A nanobody against a phage late-transcription coactivator

The target is a phage late-transcription coactivator from Archaea, and its sequence here may represent a single domain. The site is largely helical, with adjoining loops, and mixes aliphatic and aromatic side chains with charged ones.

Target sequence: MPLQTQTSAEFFTKIQELVQETRLSYMDAVLHYCDQNGMEPETAAQLVNTKLKAQIREEAEELNFFPKTAKLPI

Starting nanobody (VHH) sequence: EVQLLESGGGLVQPGGSLRLSCAASGFSINTYATSWVRQAPGKGPEWVSGIIPIIGETYYAASVKGRFTISRDNSKNTLYLQMNSLRAEDTAVYYCARVIFIGTKVIYDPRGQGTLVTVSS

Here is the predicted structure of the unmutated complex.
């Protein structure tokens, strides 16, 4: 039985719901979903559609993934 | 336990190349976002490059774009930074860091000692 019977649209919907419920970032929600469901990151990457990818990219920009003055937690 | 071990630094002339390595343990570089940051003597930390594996995207600071390439080897759980066309201003201690997204915050989690890159004629 293929592990990819779930559509990328269904995956995006589940991630959106998880974000709403937990206030996780989209990136964290994907990782959380993988952990909860025993899903390999490579499998999740195949399910990330254009819309989800754009959300994660936008969050990376908004959350200052590229910090100008971020302190290192040393 | 999360560990990061940077290596590959050294003395190099301007225009030269180096490849830095970051061997990770305690987490998967195929799962978590990771980043290279650097700190020049007497300066604050500067973000250099990052990778978000779940979407396959790589990112670079403007000062290094076109010269540096971040990559990974999943089988070795190792992050790389290929540095070309090095300049004196690239002189710094380079650290790799796991990047953690918590709500609306991005937290850098460097655990290694860093690797010194000196670019000097």
């Amino acid at each position: 039985m293929p592990l990819q019977t779930q559509t990328s649209a269904e995956f995006f919907t589940k991630i959106q719901e998880l974000v709403q419920e937990t206030r996780l970032s989209y990136m964290d929600a994907v990782l959380h979903y993988c952990d909860q469901n025993g899903m390999e990151p490579e499998t999740a990457a195949q399910l990330v559609n254009t819309k989800l990818k754009a959300q994660i990219r936008e969050e990376a920009e908004e959350l200052n993934f590229f910090p100008k003055t971020a302190k290192l937690p040393i | 336990e999360v560990q990061l071990l940077e290596s590959g630094g050294g003395l190099v002339q301007p225009g030269g190349s180096l490849r830095l390595s970051c061997a990770a343990s305690g987490f998967s570089i195929n799962t978590y976002a990771t980043s290279w940051v650097r700190q020049a003597p007497g300066k604050g930390p500067e973000w250099v490059s990052g990778i978000i594996p779940i979407i396959g995207e790589t990112y670079y600071a403007a000062s290094v774009k076109g010269r540096f390439t971040i990559s990974r080897d999943n089988s070795k759980n190792t992050l790389y930074l290929q540095m070309n066309s090095l300049r004196a201003e690239d002189t710094a201690v380079y650290y790799c860091a796991r990047v953690i997204f918590i709500g609306t915050k991005v937290i850098y989690d460097p655990r290694g000692q860093g690797t010194l890159v000196t670019v000097s004629s």

Residues are numbered sequentially along each chain, not by an antibody scheme. The target's helices contribute Met27, Leu31, Pro41, Lys53, Ile56, Arg57 and Leu63 to the site, and its loops add Leu24, Phe65 and Phe66. The binder meets this surface with its three variable loops, CDR1 to CDR3, and part of its framework.

Each step makes one or two swaps in the running best, which is initially the starting nanobody. All structures and outcomes come from computation, and none has been measured in an experiment.

1. Binder glutamate 57, in CDR2, is changed to aspartate. The glutamate forms a salt bridge with target Arg57. The variant shows unchanged predicted binding and is not carried forward. Aspartate pairs with both Lys53 and Arg57 of the target, which suggests that either length of acid can serve this basic patch.

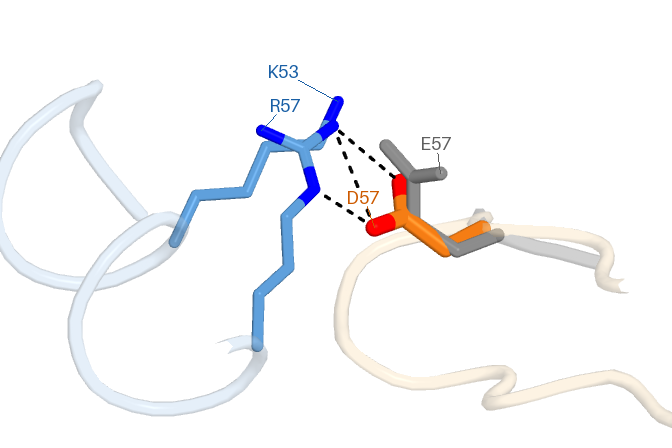
Glutamate 57 to aspartate beside target Lys53 and Arg57, with the old side chain in gray, the new one in orange and target residues in blue. Only one of the repeated predictions is pictured each time, with dashes for its possible hydrogen bonds; the text follows the consensus of the predictions, so the two can differ.

2. The swap is isoleucine 52 to tryptophan, in CDR2, where the isoleucine rests against target Met27 and Phe65. Versus the running best, the variant is predicted to be the weaker binder, and it is set aside. It cannot be placed reliably on the target, but the indole is plausibly too large for the space that isoleucine fills.

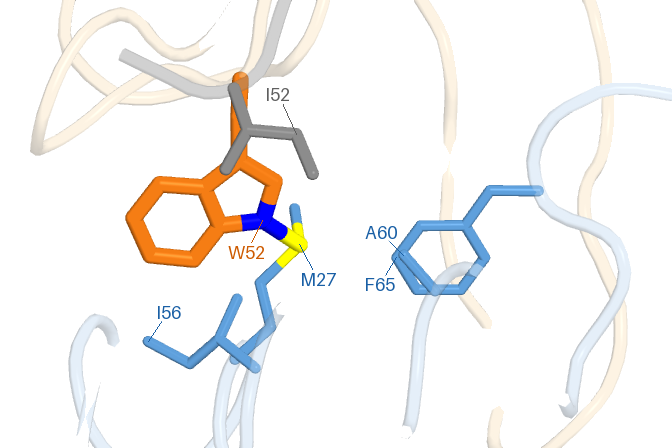
Isoleucine 52 to tryptophan, with target Met27, Ile56, Ala60 and Phe65.

3. Glutamate 57 to aspartate returns, together with threonine 104 to asparagine in CDR3. The glutamate pairs with target Arg57, while the threonine only grazes target Leu63. The variant's computed affinity is about the same as that of the running best, and neither swap is kept. Aspartate retains the salt bridge and asparagine stays peripheral, so the chemistry of the interface hardly changes.

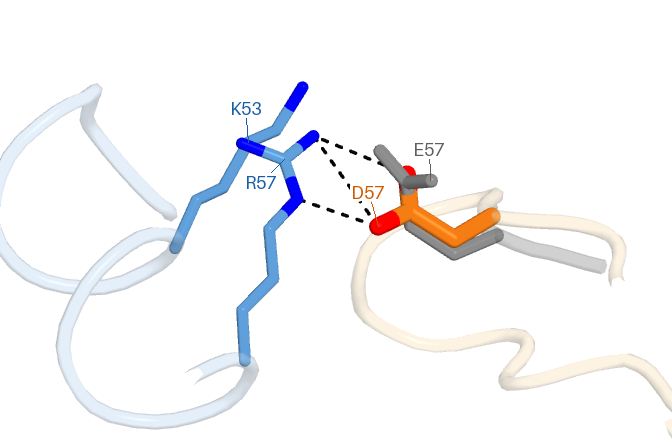
Glutamate 57 to aspartate in the double variant, with target Lys53 and Arg57.

4. Asparagine 30 to lysine, in CDR1, is combined with isoleucine 55 to aspartate, in CDR2. The asparagine touches and hydrogen-bonds to target Glu42, and the isoleucine lies against target Lys53 and Ile56. With both applied, predicted binding is reduced, and the pair is dropped. No dependable pose emerges. Losing the hydrogen bond or putting a charge into a nonpolar contact could each be responsible.

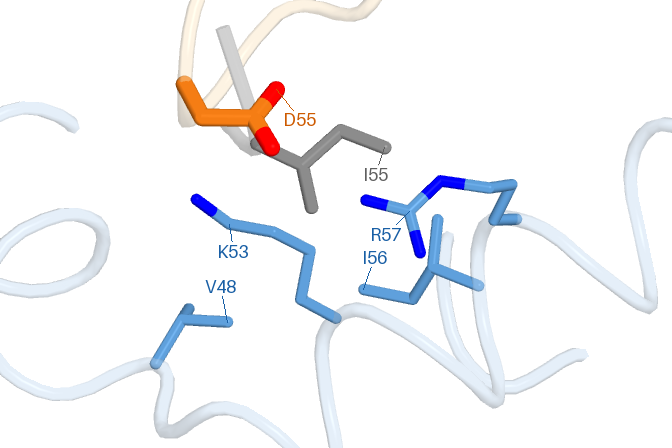
Isoleucine 55 to aspartate, with the variant laid onto the earlier design's pose, near target Val48, Lys53, Ile56 and Arg57.

5. Glycine 103 to leucine adds a side chain where CDR3 skims target Arg23, Ser25, Asp28 and Leu63. Should this swap be made, recognition is expected to continue essentially unaltered, so glycine stays. Leucine settles against target Arg23 and Leu24, but binder Asn30 loses its packing with target Glu42, as does binder Tyr108 with target Leu72. The gains and losses may cancel.

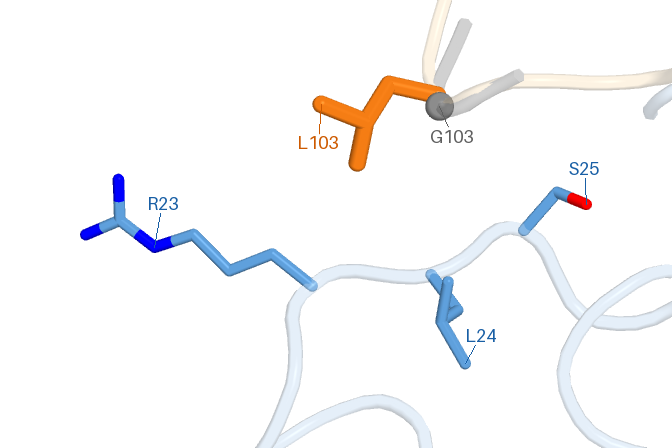
Glycine 103 to leucine, with target Arg23, Leu24 and Ser25.

6. Glutamate 57 to arginine reverses the charge of the binder residue that pairs with target Arg57. The variant shows poorer predicted binding and is discarded. Its placement is uncertain, but repulsion from target Lys53 and Arg57 is a likely cause, given that aspartate is tolerated here.

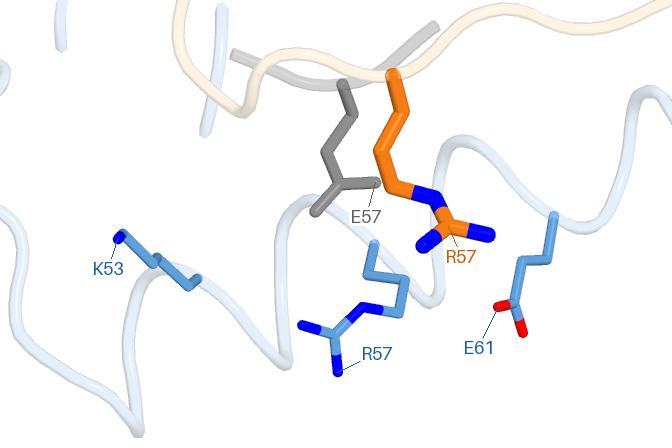
Binder glutamate 57 to arginine, with target Lys53, Arg57 and Glu61.

7. In CDR3, valine 106 is changed to leucine. The valine contacts target Leu63 and Phe65. Versus the running best, the variant is predicted to be the stronger binder, and it takes over that role. Leucine keeps both partners. Elsewhere, binder Ile55 and Glu57 gain packing against target Arg57 and binder Phe101 reaches target Ala60, while binder Ile54 leaves target Val30. The longer side chain may fill this hydrophobic patch better and let the loops settle more closely.

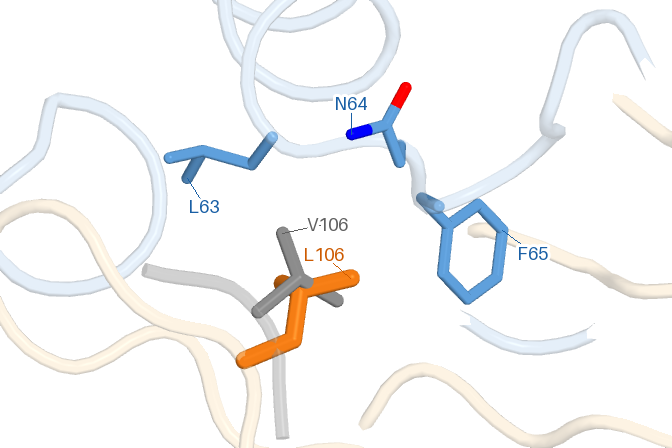
Valine 106 to leucine, with target Leu63, Asn64 and Phe65.

8. Lysine 105 to valine alters the neighbouring CDR3 residue, which has only a glancing contact with target Leu63. Compared with that of the running best, the variant's computed affinity is far lower, and lysine is retained. Valine makes no lasting contact with the target, and binder Ile54 regains target Val30. These contacts do not explain so large a loss, though a β-branched residue might distort the loop.

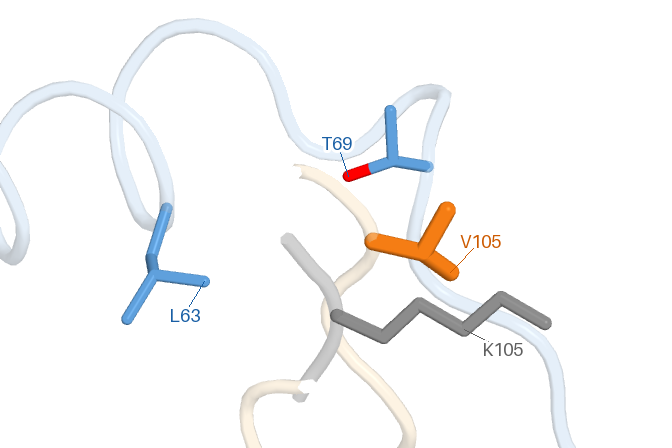
Lysine 105 to valine, with target Leu63 and Thr69.

9. Threonine 31 to alanine trims a CDR1 side chain that sits against target Leu31 and Pro41. With this swap applied, modelled binding is enhanced, and the variant becomes the running best. Alanine keeps only the contact with target Pro41, and binder Ile54 again meets target Val30. A small nonpolar residue may fit more easily here, with no hydroxyl to strip of water.

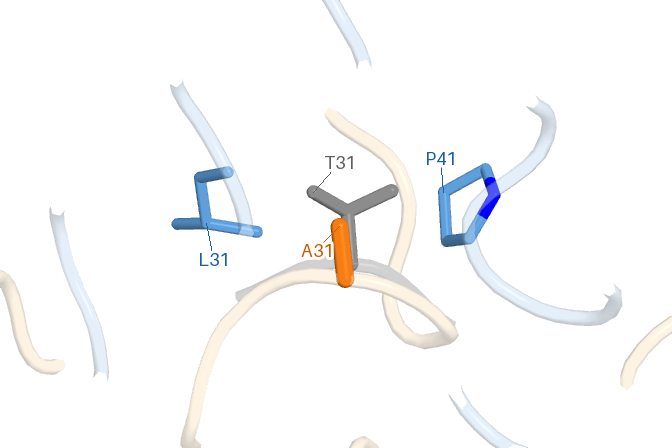
Binder threonine 31 to alanine, with target Leu31 and Pro41.

10. Threonine 104 to asparagine is now made alone, at a position that brushes target Leu63. Recognition of the target is expected to continue much as before, and the swap is not kept. Asparagine makes the same faint contact, consistent with a side chain that contributes little to the interface.

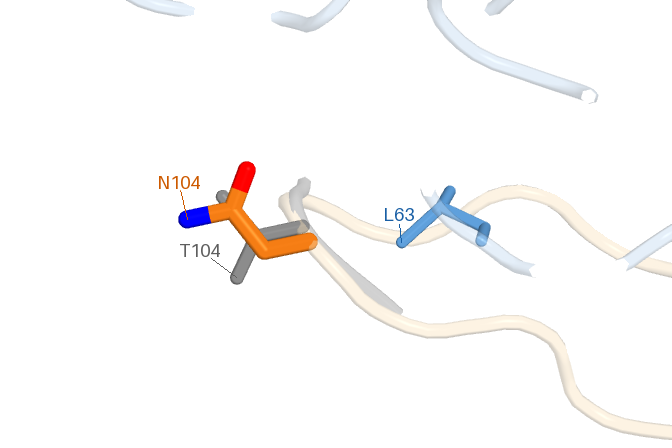
Threonine 104 to asparagine, with target Leu63.

11. Tyrosine 32 to leucine replaces a CDR1 ring that leans on target Leu31. The variant shows poorer binding in the prediction, so tyrosine stays. The new leucine scarcely reaches its target partner. Hydrophobic character alone seems insufficient without the length and broad face of the ring.

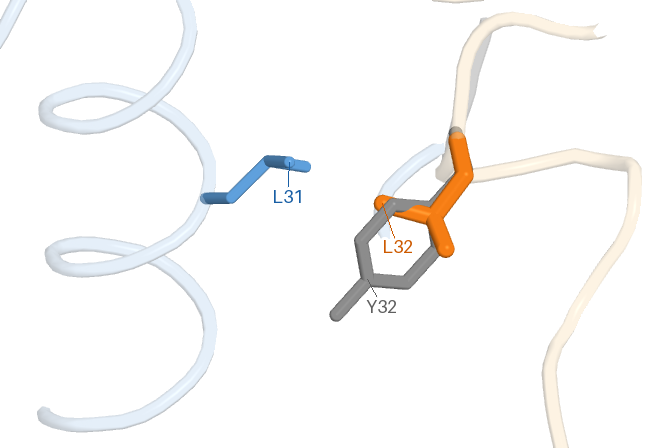
Tyrosine 32 to leucine, with target Leu31.

12. Threonine 34 to serine, in CDR1, accompanies glycine 103 to proline, in CDR3. The threonine lightly touches target Phe65, and the glycine skims target Ser25, Asp28 and Leu63. Versus the running best, the variant is predicted to be the stronger binder, and both swaps are carried forward. Serine remains marginal, while proline packs against target Leu24. Binder Trp47 gains a hydrogen bond to the backbone of target Phe65, and a backbone hydrogen bond links binder Ile55 to target Lys53. Proline may stiffen CDR3 and serine may ease the packing of CDR1, but their contributions cannot be separated.

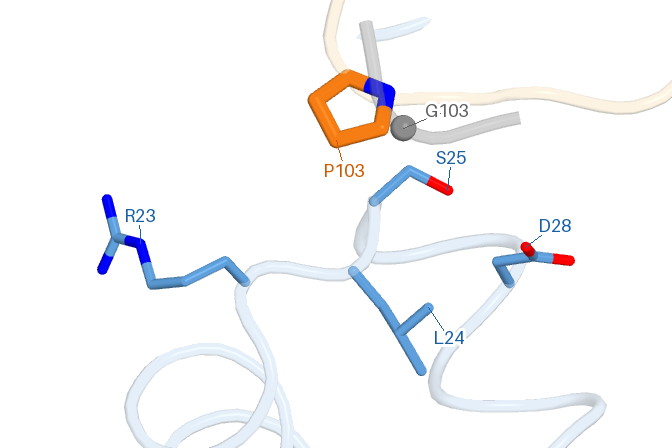
Glycine 103 to proline, with target Arg23, Leu24, Ser25 and Asp28.

13. Isoleucine 55 is changed to glutamate. Besides its backbone hydrogen bond, the isoleucine lies against target Lys53, Ile56 and Arg57. The variant's computed affinity is far lower than that of the running best, and it is rejected. No reliable pose is found. The position probably needs to cover target Ile56 and the hydrocarbon stems of the two basic residues, a task ill suited to an acid despite the nearby positive charges. The aspartate variant of step 4 fits this reading.

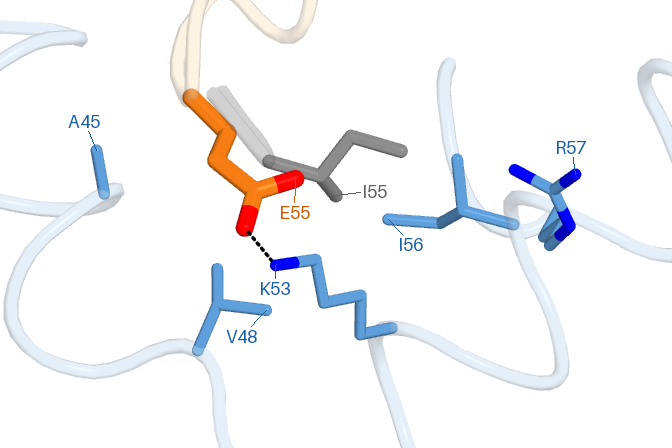
Isoleucine 55 to glutamate, with target Ala45, Val48, Lys53, Ile56 and Arg57.

14. Alanine 33 to isoleucine enlarges a CDR1 residue whose methyl group meets target Phe65. With this swap applied, predicted binding is greatly reduced, and alanine is kept. Isoleucine touches target Phe65 and Phe66, and binder Ile52 and Phe101 pick up contacts too. However, binder Trp47 loses its hydrogen bond to target Phe65, binder Tyr59 parts from the same residue, and binder Glu57 loses its packing with target Arg57. The added bulk seems to disturb a close fit around the phenylalanine.

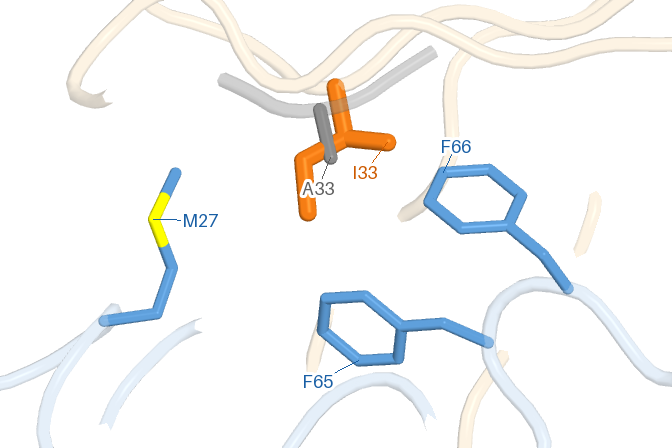
Alanine 33 to isoleucine, with target Met27, Phe65 and Phe66.

15. Asparagine 30 to glycine removes the side chain of a residue that touches and hydrogen-bonds to target Glu42. Should this swap be made, recognition is expected to remain about the same, and the running best stands. Glycine merely grazes target Pro41. The hydrogen bond apparently adds little, perhaps because water can satisfy both partners.

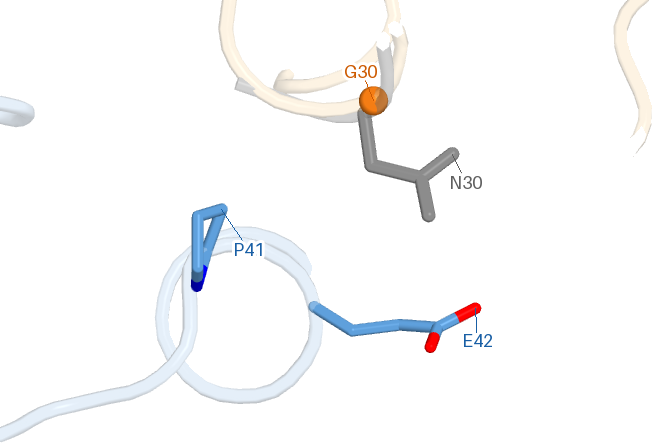
Asparagine 30 to glycine, with target Pro41 and Glu42.

16. Alanine 33 to isoleucine is paired with threonine 104 to methionine. The alanine abuts target Phe65, and the threonine brushes target Leu63. The variant shows much poorer predicted binding and is dropped. Isoleucine contacts target Met27, Phe65 and Phe66, while methionine stays peripheral. Binder Trp47 again loses its hydrogen bond, and binder Asn30 separates from target Glu42. Step 14 suggests that the isoleucine is enough to account for the loss.

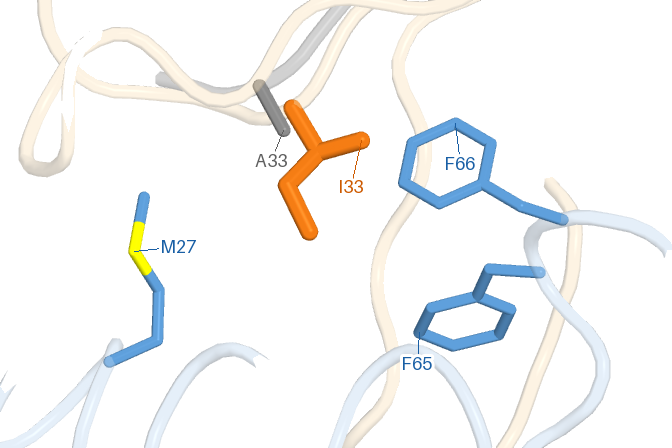
Alanine 33 to isoleucine in the double variant, with target Met27, Phe65 and Phe66.

17. Isoleucine 100 to valine shortens a CDR3 residue in slight contact with target Asp28. Versus the running best, the variant is predicted to be about as good a binder, and it is not adopted. Valine keeps that slight contact, so the missing carbon probably does little for recognition.

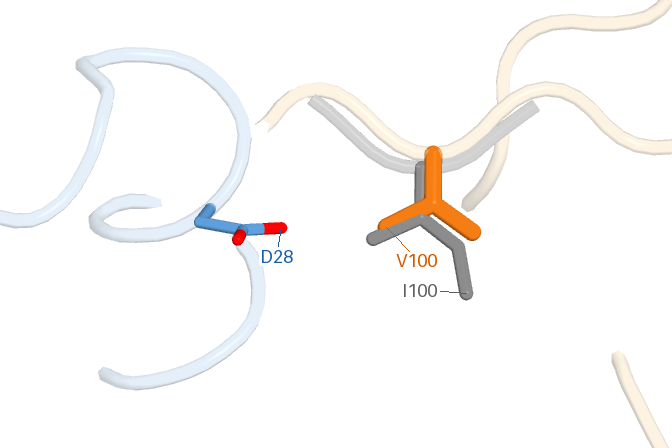
Isoleucine 100 to valine, with target Asp28.

18. Serine 35 to glycine, in CDR1, is made with leucine 106 to phenylalanine. The serine hardly reaches target Phe65, whereas the leucine rests on target Leu63 and Phe65. The variant's computed affinity is far below that of the running best, and neither swap is kept. Glycine has no stable target contact, and phenylalanine adds target Ala60 to the leucine's partners. The pose shifts, costing the hydrogen bonds of binder Trp47 and Ile55 and the packing of binder Glu57. The ring may be too bulky, or the glycine may loosen the binder's structure, and this step cannot distinguish the two.

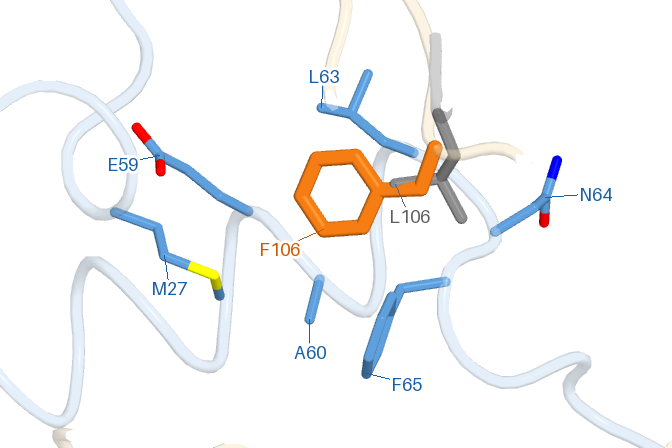
Leucine 106 to phenylalanine, with target residues including Met27, Ala60, Leu63 and Phe65.

19. Tyrosine 32 to arginine and alanine 33 to lysine replace CDR1 residues that contact target Leu31 and Phe65, respectively. With both applied, modelled binding is sharply reduced, and the variant is set aside. It has no trustworthy pose. Long, charged side chains probably suit these nonpolar partners poorly, though neither swap can be blamed alone.

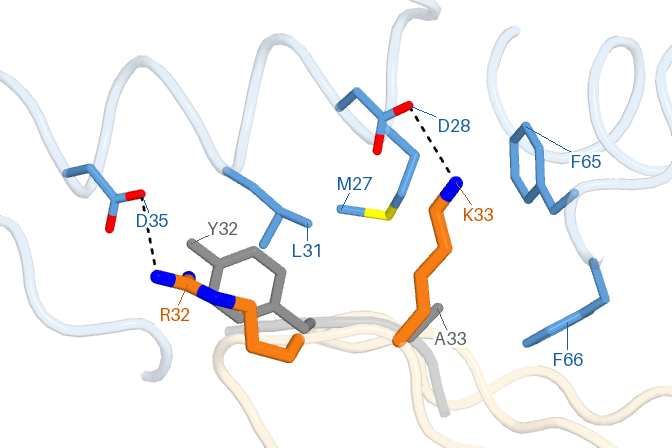
Tyrosine 32 to arginine and alanine 33 to lysine, with target Met27, Asp28, Leu31, Asp35, Phe65 and Phe66.

The highest-ranked design of the series is the variant from step 12. It carries threonine 31 to alanine, threonine 34 to serine, glycine 103 to proline and valine 106 to leucine. It is predicted to bind far better than the starting nanobody, and its interface is modelled with confidence.

Final sequence: EVQLLESGGGLVQPGGSLRLSCAASGFSINAYASSWVRQAPGKGPEWVSGIIPIIGETYYAASVKGRFTISRDNSKNTLYLQMNSLRAEDTAVYYCARVIFIPTKLIYDPRGQGTLVTVSS

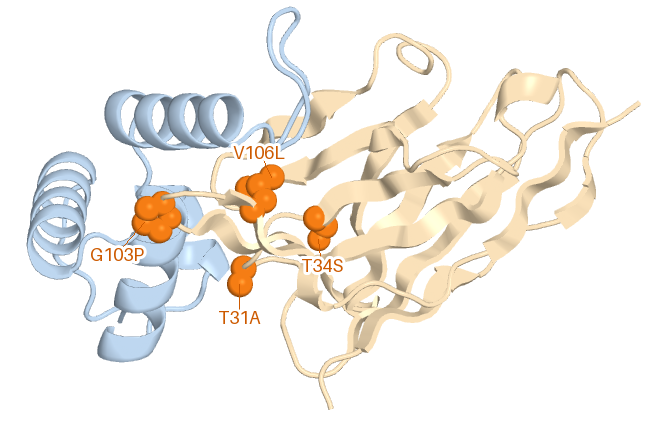
The whole final complex, with the target in pale blue, the binder in pale orange and the side chains that differ from the start as orange spheres.

The predictions favor a binder that closely surrounds target Phe65 and the hydrophobic surface at target Met27 and Leu63. Binder Ala33, Trp47, Ile52, Tyr59, Val99, Phe101 and Leu106 form this core, although only positions 33, 52 and 106 are varied here. Size appears to matter at each: alanine is preferred to isoleucine at 33, isoleucine to tryptophan at 52, and leucine to valine at 106.

Around the core, the predictions favor a small residue at binder position 31, a tyrosine ring at 32, a nonpolar side chain at 55 and an acid of either length at 57. Serine 34 and proline 103 are favored as a pair, and lysine 105 is worth keeping although it has little contact with the target. Binder positions 30, 100 and 104 accept glycine, valine and asparagine, respectively, without predicted gain. The changes to avoid are extra bulk around target Phe65, charges at hydrophobic contacts and a positive residue facing target Lys53 and Arg57. On this surface, a new contact seems to be worth little if it unsettles the existing ones.